# Mutational analysis of a minibinder against a Sphingomonas PilZ domain protein

The target was a PilZ domain-containing protein from Sphingomonas.

Target sequence: MFAARVQPERRQSERDEVFYRTRASAVGLGSFSAQVVNISANGFMARTEAEVAIGQTLSIRLPVIGEVKAEVRWSLGGRIGCQFVRMIDLASYLELLGTLLKEAR

Starting binder sequence: QKVISLSESLNFVEDMAKQVGNEEALAFVRKVRAKGDKRAQPVLNKVMNKAEQYGDELPDEYMEELLEELLEEYKEVVQ

In silico complex, binder last:
């Protein structure tokens, strides 16, 4: 038996797989479509056809918490990794996640 | 539902290779894309999963490590 990181099952913010289509916007790009494919309290990864740049701040619409700002940290092959400007508090994140997993709108 | 295709996986790795300037990885991408070599899919998936698991920030140094691992593992796949 070895000591694994078991408490909680998540060692850091949960990287939850989701499939949530929404709208995002950024200065100079206007409004565009984004499909969130995973999410945590710290950020998300999304697919988009918009040509966002590393370091650009975007606003993204999410259920429960509404529009939130995130900074693009990487952009690779039509996927972007974004960090929320302010981490989502745990209670709000759990409610958000519950909604995302229940809904395939 | 969405399934990650060979083409999507290659686009991801191609951009990673461009960002860090890894020409060997770019040559790998061109070769695999031209042949449609699906034997690369498992090693491409591993790179994508590791990048995703690392979090919302991907340092260039880590991207280099992932690309080096990819190239090593692919050589073993194709002998």
């Amino acid at each position: 038996m070895f000591a694994a990181r078991v408490q909680p099952e998540r060692r850091q913010s949960e990287r939850d797989e989701v499939f949530y289509r929404t709208r995002a916007s950024a200065v100079g790009l206007g409004s565009f479509s984004a499909q969130v494919v995973n999410i945590s309290a710290n950020g998300f990864m999304a697919r988009t056809e918009a040509e966002v740049a590393i370091g650009q701040t975007l606003s993204i619409r999410l259920p429960v918490i509404g529009e939130v700002k995130a900074e693009v940290r990487w952009s690779l092959g039509g996927r972007i990794g974004c960090q929320f400007v302010r981490m989502i508090d745990l209670a709000s994140y759990l409610e958000l996640l519950g909604t995302l997993l229940k809904e395939a709108r | 539902q969405k399934v990650i295709s060979l083409s999507e996986s290659l686009n991801f790795v191609e951009d990673m290779a461009k960002q860090v300037g890894n020409e060997e990885a770019l040559a790998f991408v061109r070769k695999v894309r031209a042949k449609g070599d699906k034997r690369a899919q498992p090693v491409l998936n591993k790179v994508m999963n590791k990048a995703e698991q690392y979090g919302d920030e991907l340092p260039d140094e880590y991207m280099e490590e992932l690309l080096e691992e990819l190239l090593e593992e692919y050589k073993e796949v194709v002998q």

All structures and binding changes were computed rather than measured, and reflect how a structure prediction model rated each mutant's interface.

## 1. F12->I

In the starting design, which served as the first template, F12 on helix 1 lay against target W74, L76 and R79. After F12->I, the modelled interface was plausibly less stable, and the template was kept. The mutant could not be placed reliably. The smaller, branched isoleucine may cover this patch less well than a flat phenyl ring.

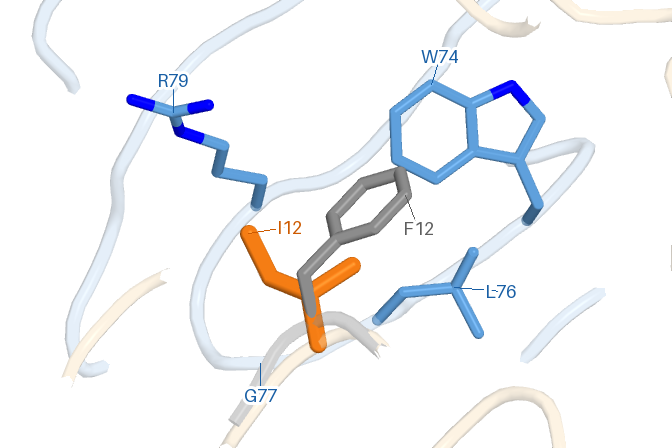
F12->I overlaid on the template's pose, with the old side chain gray, the new one orange and target W74, L76, G77 and R79 blue. Only one of the repeated predictions is pictured each time, with dashes for its possible hydrogen bonds; the text goes by what most predictions agree on, which may be fewer bonds.

## 2. E57->G

Binder loop residue E57 rested against target R73. With E57->G, predicted binding worsened, and the mutation was dropped. No dependable binding mode emerged. Glycine removes a long acidic side chain from beside an arginine and makes the backbone more flexible, either of which could have contributed.

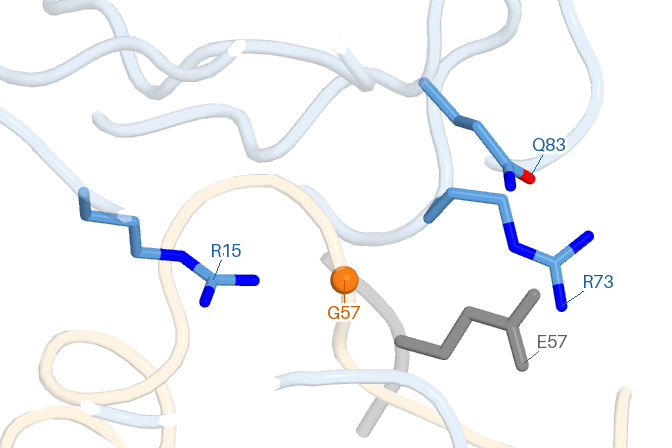
E57->G with target R15, R73 and Q83.

## 3. E57->Y and L58->T

This mutant combined E57->Y and L58->T in the binder loop, where E57 touched target R73 and L58 touched target W74. The prediction indicated a probable loss in affinity, so the template stood. The mutant's position was uncertain. A small, polar threonine may suit the tryptophan poorly, although its effect was not separated from the loss of the glutamate.

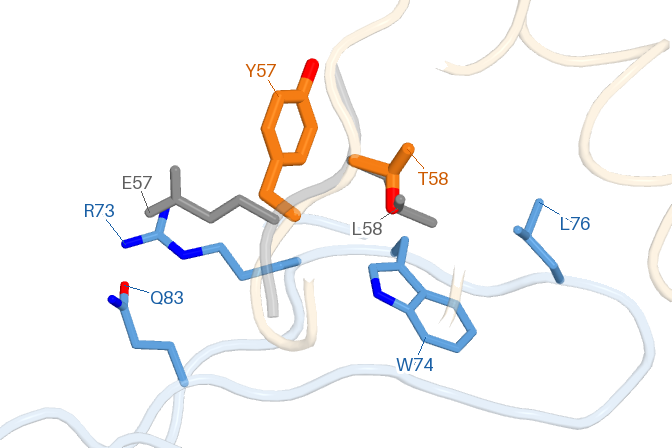
E57->Y and L58->T overlaid on the template's pose, with target R73, W74, L76 and Q83.

## 4. P59->T

Binder loop residue P59 had no consistent contact with the target. Introducing P59->T gave much tighter predicted binding, and this mutant became the template.

T59 made no lasting contact either, but binder G55 gained a backbone hydrogen bond to target W74, and binder D56 settled against target G81. Binder E52 also came near the similarly charged target E17. Removing proline's backbone constraint probably let the loop fit the target better, outweighing any repulsion.

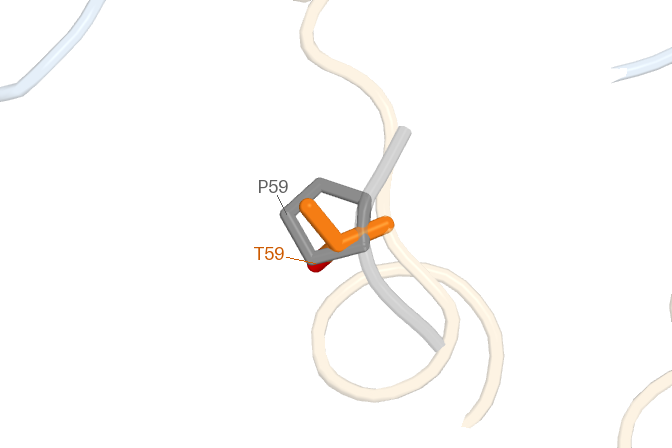
P59->T, with the previous binder overlaid on the new pose and no target residue near enough to be drawn.

## 5. D15->L and Y54->H

D15->L replaced a helix 1 residue that touched target L76 and hydrogen-bonded to the backbone of target G77. Y54->H replaced a helix 3 residue lying against target Q12. Engineered into the template, the pair greatly loosened predicted binding and was discarded. The complex could not be modelled with confidence. Leucine cannot reproduce aspartate's side-chain hydrogen bond, but the smaller ring at position 54 may also have mattered.

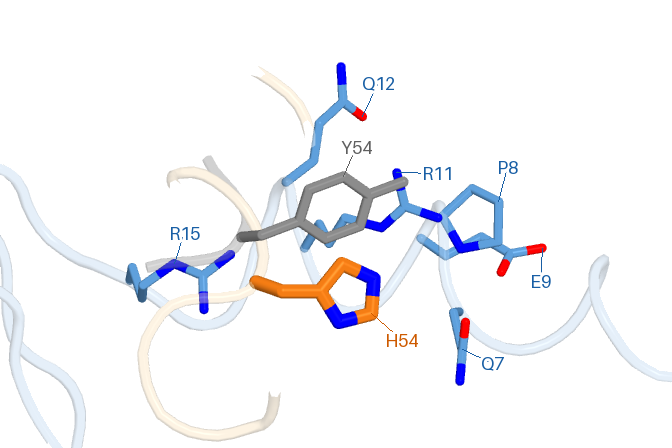
Y54->H with target Q7, P8, E9, R11, Q12 and R15.

## 6. F12->W and Q53->Y

Binder F12 contacted target W74, L76 and R79, while Q53 on helix 3 grazed target Q12 and R15. The prediction placed F12->W with Q53->Y far below the template, which was retained.

W12 reached target L76 and R79 but not W74, and Y53 only brushed target R11 and R15. Binder M63 lost target L76. Elsewhere, binder Y54 gained target R11, and binder E52 moved away from target E17. The larger ring may have disturbed packing around target W74 and L76, though neither mutation was tested alone.

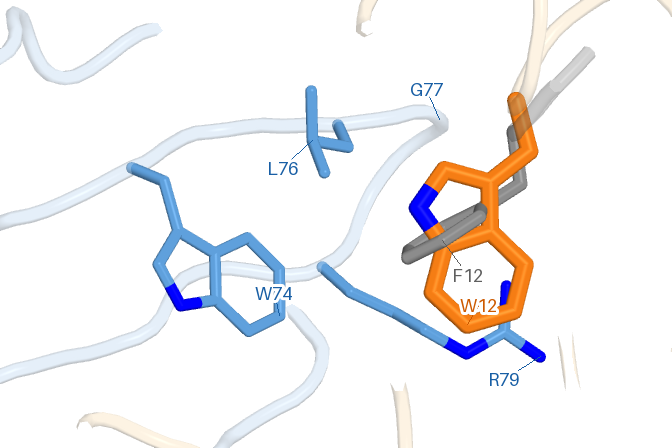
F12->W with target W74, L76, G77 and R79.

## 7. E57->Y and L58->F

In the template's loop, E57 now hydrogen-bonded to target S13, and L58 lay against target W74. After E57->Y and L58->F, the modelled interface was plausibly far less stable, and neither mutation was kept.

Y57 made only glancing contact with target Q12, N42 and Q83, while F58 reached target W74 and L76. Binder D56 gained a hydrogen bond to target Q83 but left target G43 and G81. Together, the two bulky rings may have unseated the loop.

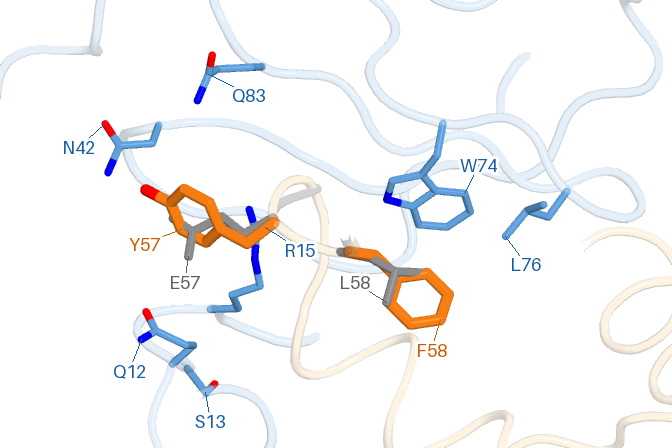
E57->Y and L58->F with target Q12, S13, R15, N42, W74, L76 and Q83.

## 8. F12->D and D56->P

Binder F12 covered target W74, L76 and R79. Binder loop residue D56 formed a salt bridge with target R15, touched target G43, G81, C82 and Q83, and hydrogen-bonded to the backbone of target F44. F12->D with D56->P was predicted to bring a probable large loss in affinity and was dropped.

No reliable pose was found. Both mutations were plausible causes: aspartate puts charge against a largely hydrophobic patch, and proline removes polar contacts while constraining the loop.

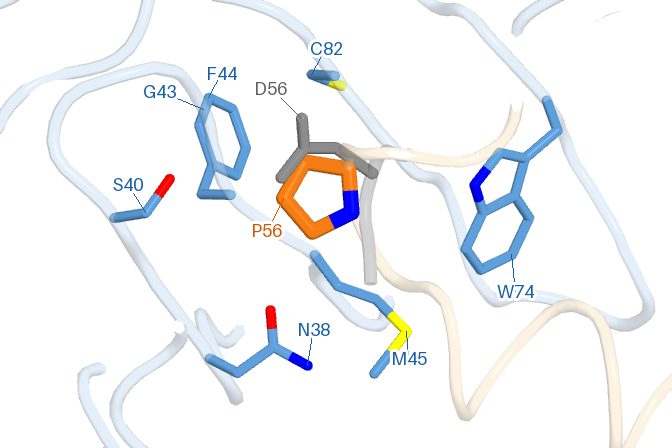
D56->P with target N38, S40, G43, F44, M45, W74 and C82.

## 9. K50->R and M63->E

On the binder, K50 of helix 3 grazed target E9, and M63 of helix 4 rested on target L76. Introducing K50->R and M63->E gave much looser predicted binding, leaving the template unchanged. The mutant's placement was unresolved. A charge beside the target leucine seemed a likelier cause than the conservative exchange at position 50, but the two were not separated.

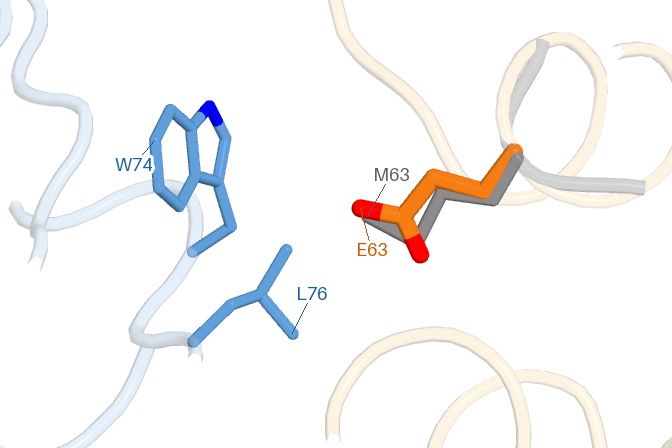
M63->E overlaid on the template's pose, with target W74 and L76.

## 10. D56->W and Y62->D

Binder D56 paired with target R15, hydrogen-bonded to the target F44 backbone and touched target G43, G81, C82 and Q83. Y62 on helix 4 only brushed target R11. Built into the template, D56->W and Y62->D tightened predicted binding, and both were carried forward.

W56 spread over target N42, G43, R73, G81, C82 and Q83 and made a backbone hydrogen bond to target W74. D62 formed a salt bridge with target R11, which binder Y54 now also touched. The two target glycines probably leave room for a broad ring, and aspartate complements arginine. Either mutation, or both, could account for the gain.

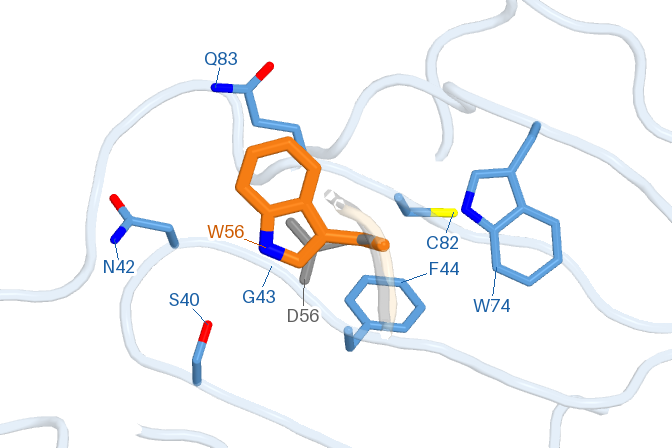
D56->W with target S40, N42, G43, F44, W74, C82 and Q83.

## 11. I4->V

I4, in the binder's N-terminal loop, lightly touched target R79. The prediction placed I4->V about level with the template, which was kept. V4 made the same marginal contact, and binder W56 added contact with target F44. Trimming a side chain that hardly reached the target apparently cost little.

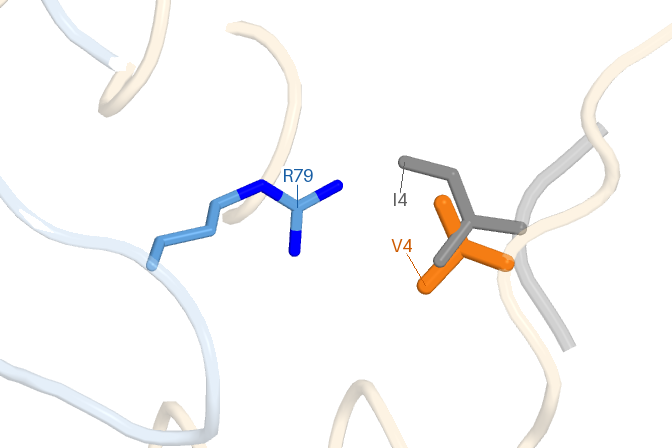
I4->V with target R79.

## 12. G55->N and L58->F

Both binder loop residues engaged target W74, G55 through a backbone hydrogen bond and L58 through packing. After G55->N and L58->F, the modelled interface was plausibly much less stable, and the pair was discarded. Without a trustworthy pose, the cause remained open. The loop may need glycine's conformational freedom, or the ring at position 58, also present in mutant 7, may fit poorly.

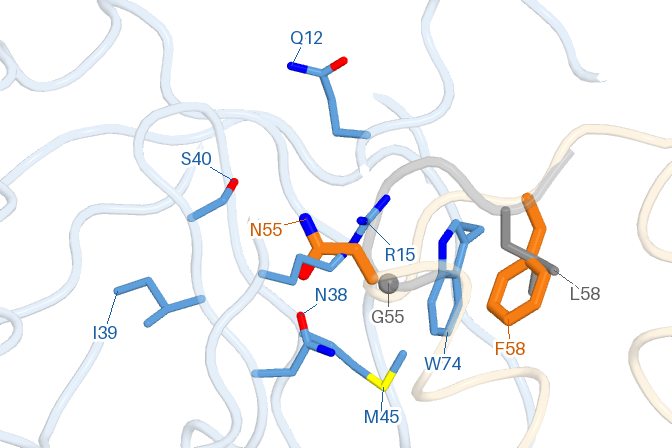
G55->N and L58->F overlaid on the template's pose, with target residues including R15, N38, M45 and W74.

## 13. W56->Y and L58->V

In the binder loop, W56 covered target N42, G43, R73, G81, C82 and Q83 and made a backbone hydrogen bond to target W74, which L58 also touched. With W56->Y and L58->V, predicted binding worsened sharply, so the template stood.

The binder shifted on the target. Y56 kept the hydrogen bond and reached target E9 but lost target G43 and G81, while V58 still met target W74. Binder F12 lost that tryptophan, and binder E57 lost a salt bridge with target R15. The smaller side chains may have anchored the loop less precisely.

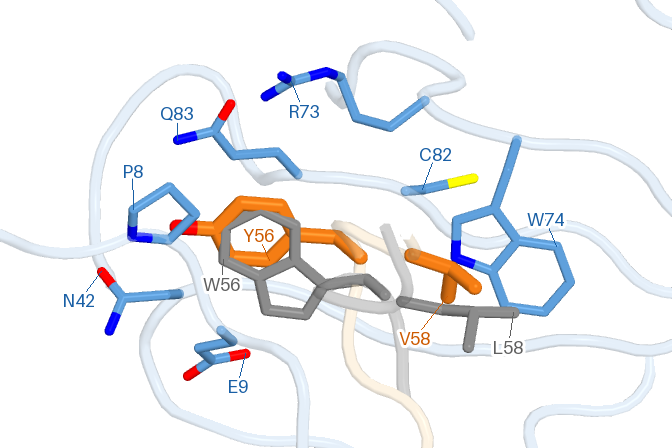
W56->Y and L58->V with target P8, E9, N42, R73, W74, C82 and Q83.

## 14. D15->E and E57->D

Binder D15 on helix 1 touched target L76 and hydrogen-bonded to the target G77 backbone, while loop residue E57 paired with target R15. For D15->E with E57->D, the prediction indicated a probable large loss in affinity, and neither was adopted.

E15 stayed on target L76 without the hydrogen bond, and D57 paired with target R11 instead. Binder W56 gained contacts with target S40 and F44, but binder F12 lost target R79 and binder M63 lost target L76. Because both charges were conserved, side-chain length probably mattered at one or both positions.

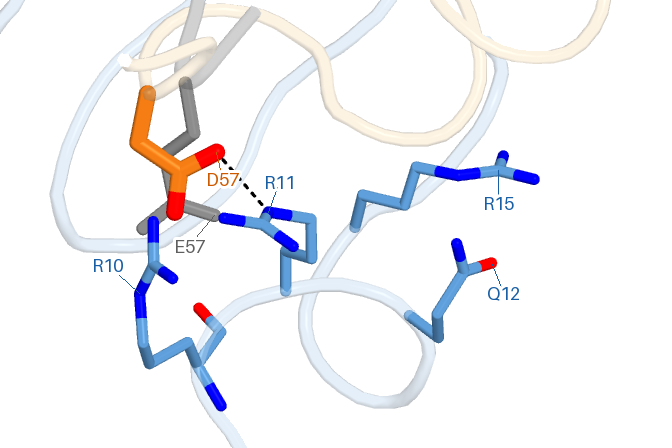
E57->D with target R10, R11, Q12 and R15.

## 15. I4->F

Binder loop residue I4 made only marginal contact with target R79. Introducing I4->F gave tighter predicted binding, and the mutant became the template. F4 packed against target R79, probably because its ring reached farther and offered a flat face to the arginine side chain.

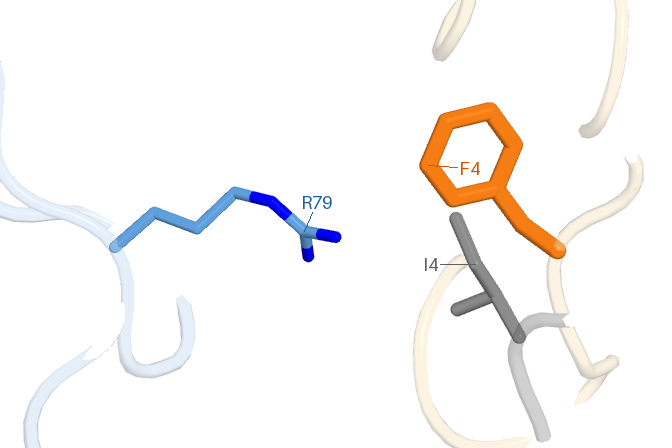
I4->F with target R79.

## 16. F4->W and Y54->D

Binder loop residue F4 lay against target R79, and Y54 on helix 3 lay against target R11. Engineered into the template, F4->W and Y54->D greatly loosened predicted binding and were dropped.

W4 still contacted target R79. D54 stayed on target R11, adding a salt bridge to it and a backbone hydrogen bond to target R15. Binder E52, however, lost a salt bridge with target R79. The larger ring may have disturbed that arginine, or the tyrosine may have been hard to replace. The contacts did not fully explain so large a loss.

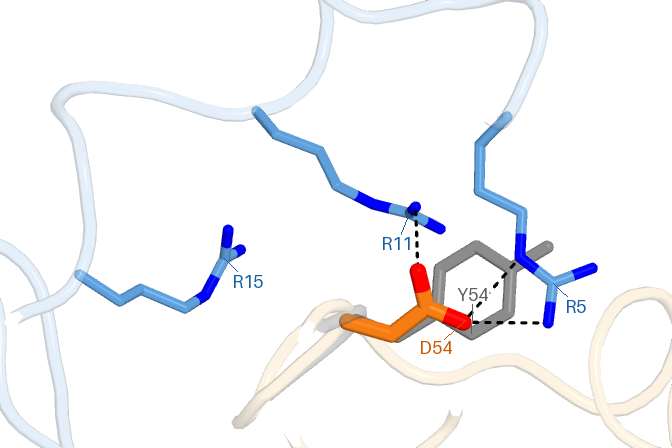
Y54->D with target R5, R11 and R15.

## 17. Q53->K

Binder Q53 on helix 3 made a backbone hydrogen bond to target R15. The prediction placed Q53->K roughly level with the template, which was retained. K53 preserved the bond, suggesting that this contact depended little on the side chain.

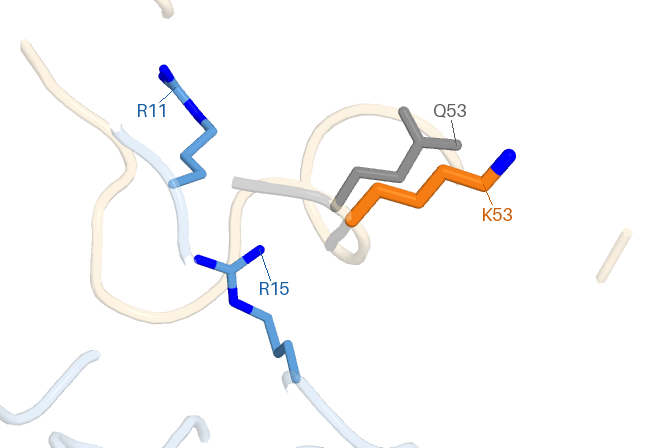
Q53->K with target R11 and R15.

## Best design and target preferences

The best design was mutant 15, which carried I4->F, D56->W, P59->T and Y62->D. Its interface was modelled with confidence, and its predicted binding was far better than that of the starting design.

Final binder sequence: QKVFSLSESLNFVEDMAKQVGNEEALAFVRKVRAKGDKRAQPVLNKVMNKAEQYGWELTDEDMEELLEELLEEYKEVVQ

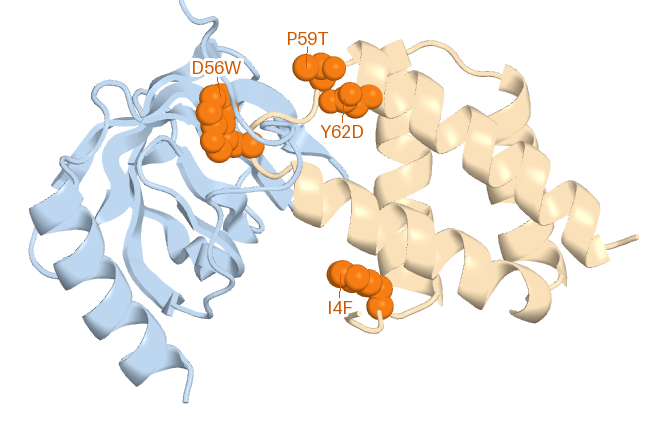
The whole final complex, with the target pale blue, the binder pale orange and the side chains that differ from the start as orange spheres.

The predictions favored hydrophobic cover over target W74 and L76, supplied by binder F12, L58 and M63, with binder D15 hydrogen-bonded to the adjacent target backbone. In the binder's central loop, they favored glycine at 55, a broad tryptophan at 56 over target G43 and G81, and threonine rather than proline at 59. The target's arginines were best matched by acids and aromatic rings: binder E57 at target R15, binder Y54 and D62 at target R11, and binder F4, E8 and E52 at target R79.

The predictions disfavored isoleucine at binder position 12 and glycine at 57. Evidence from double mutants was less direct, but argued against charge at 12 or 63, tryptophan at 4 or 12, proline at 56, replacing Y54 or L58, and changing the length of the acids at 15 and 57.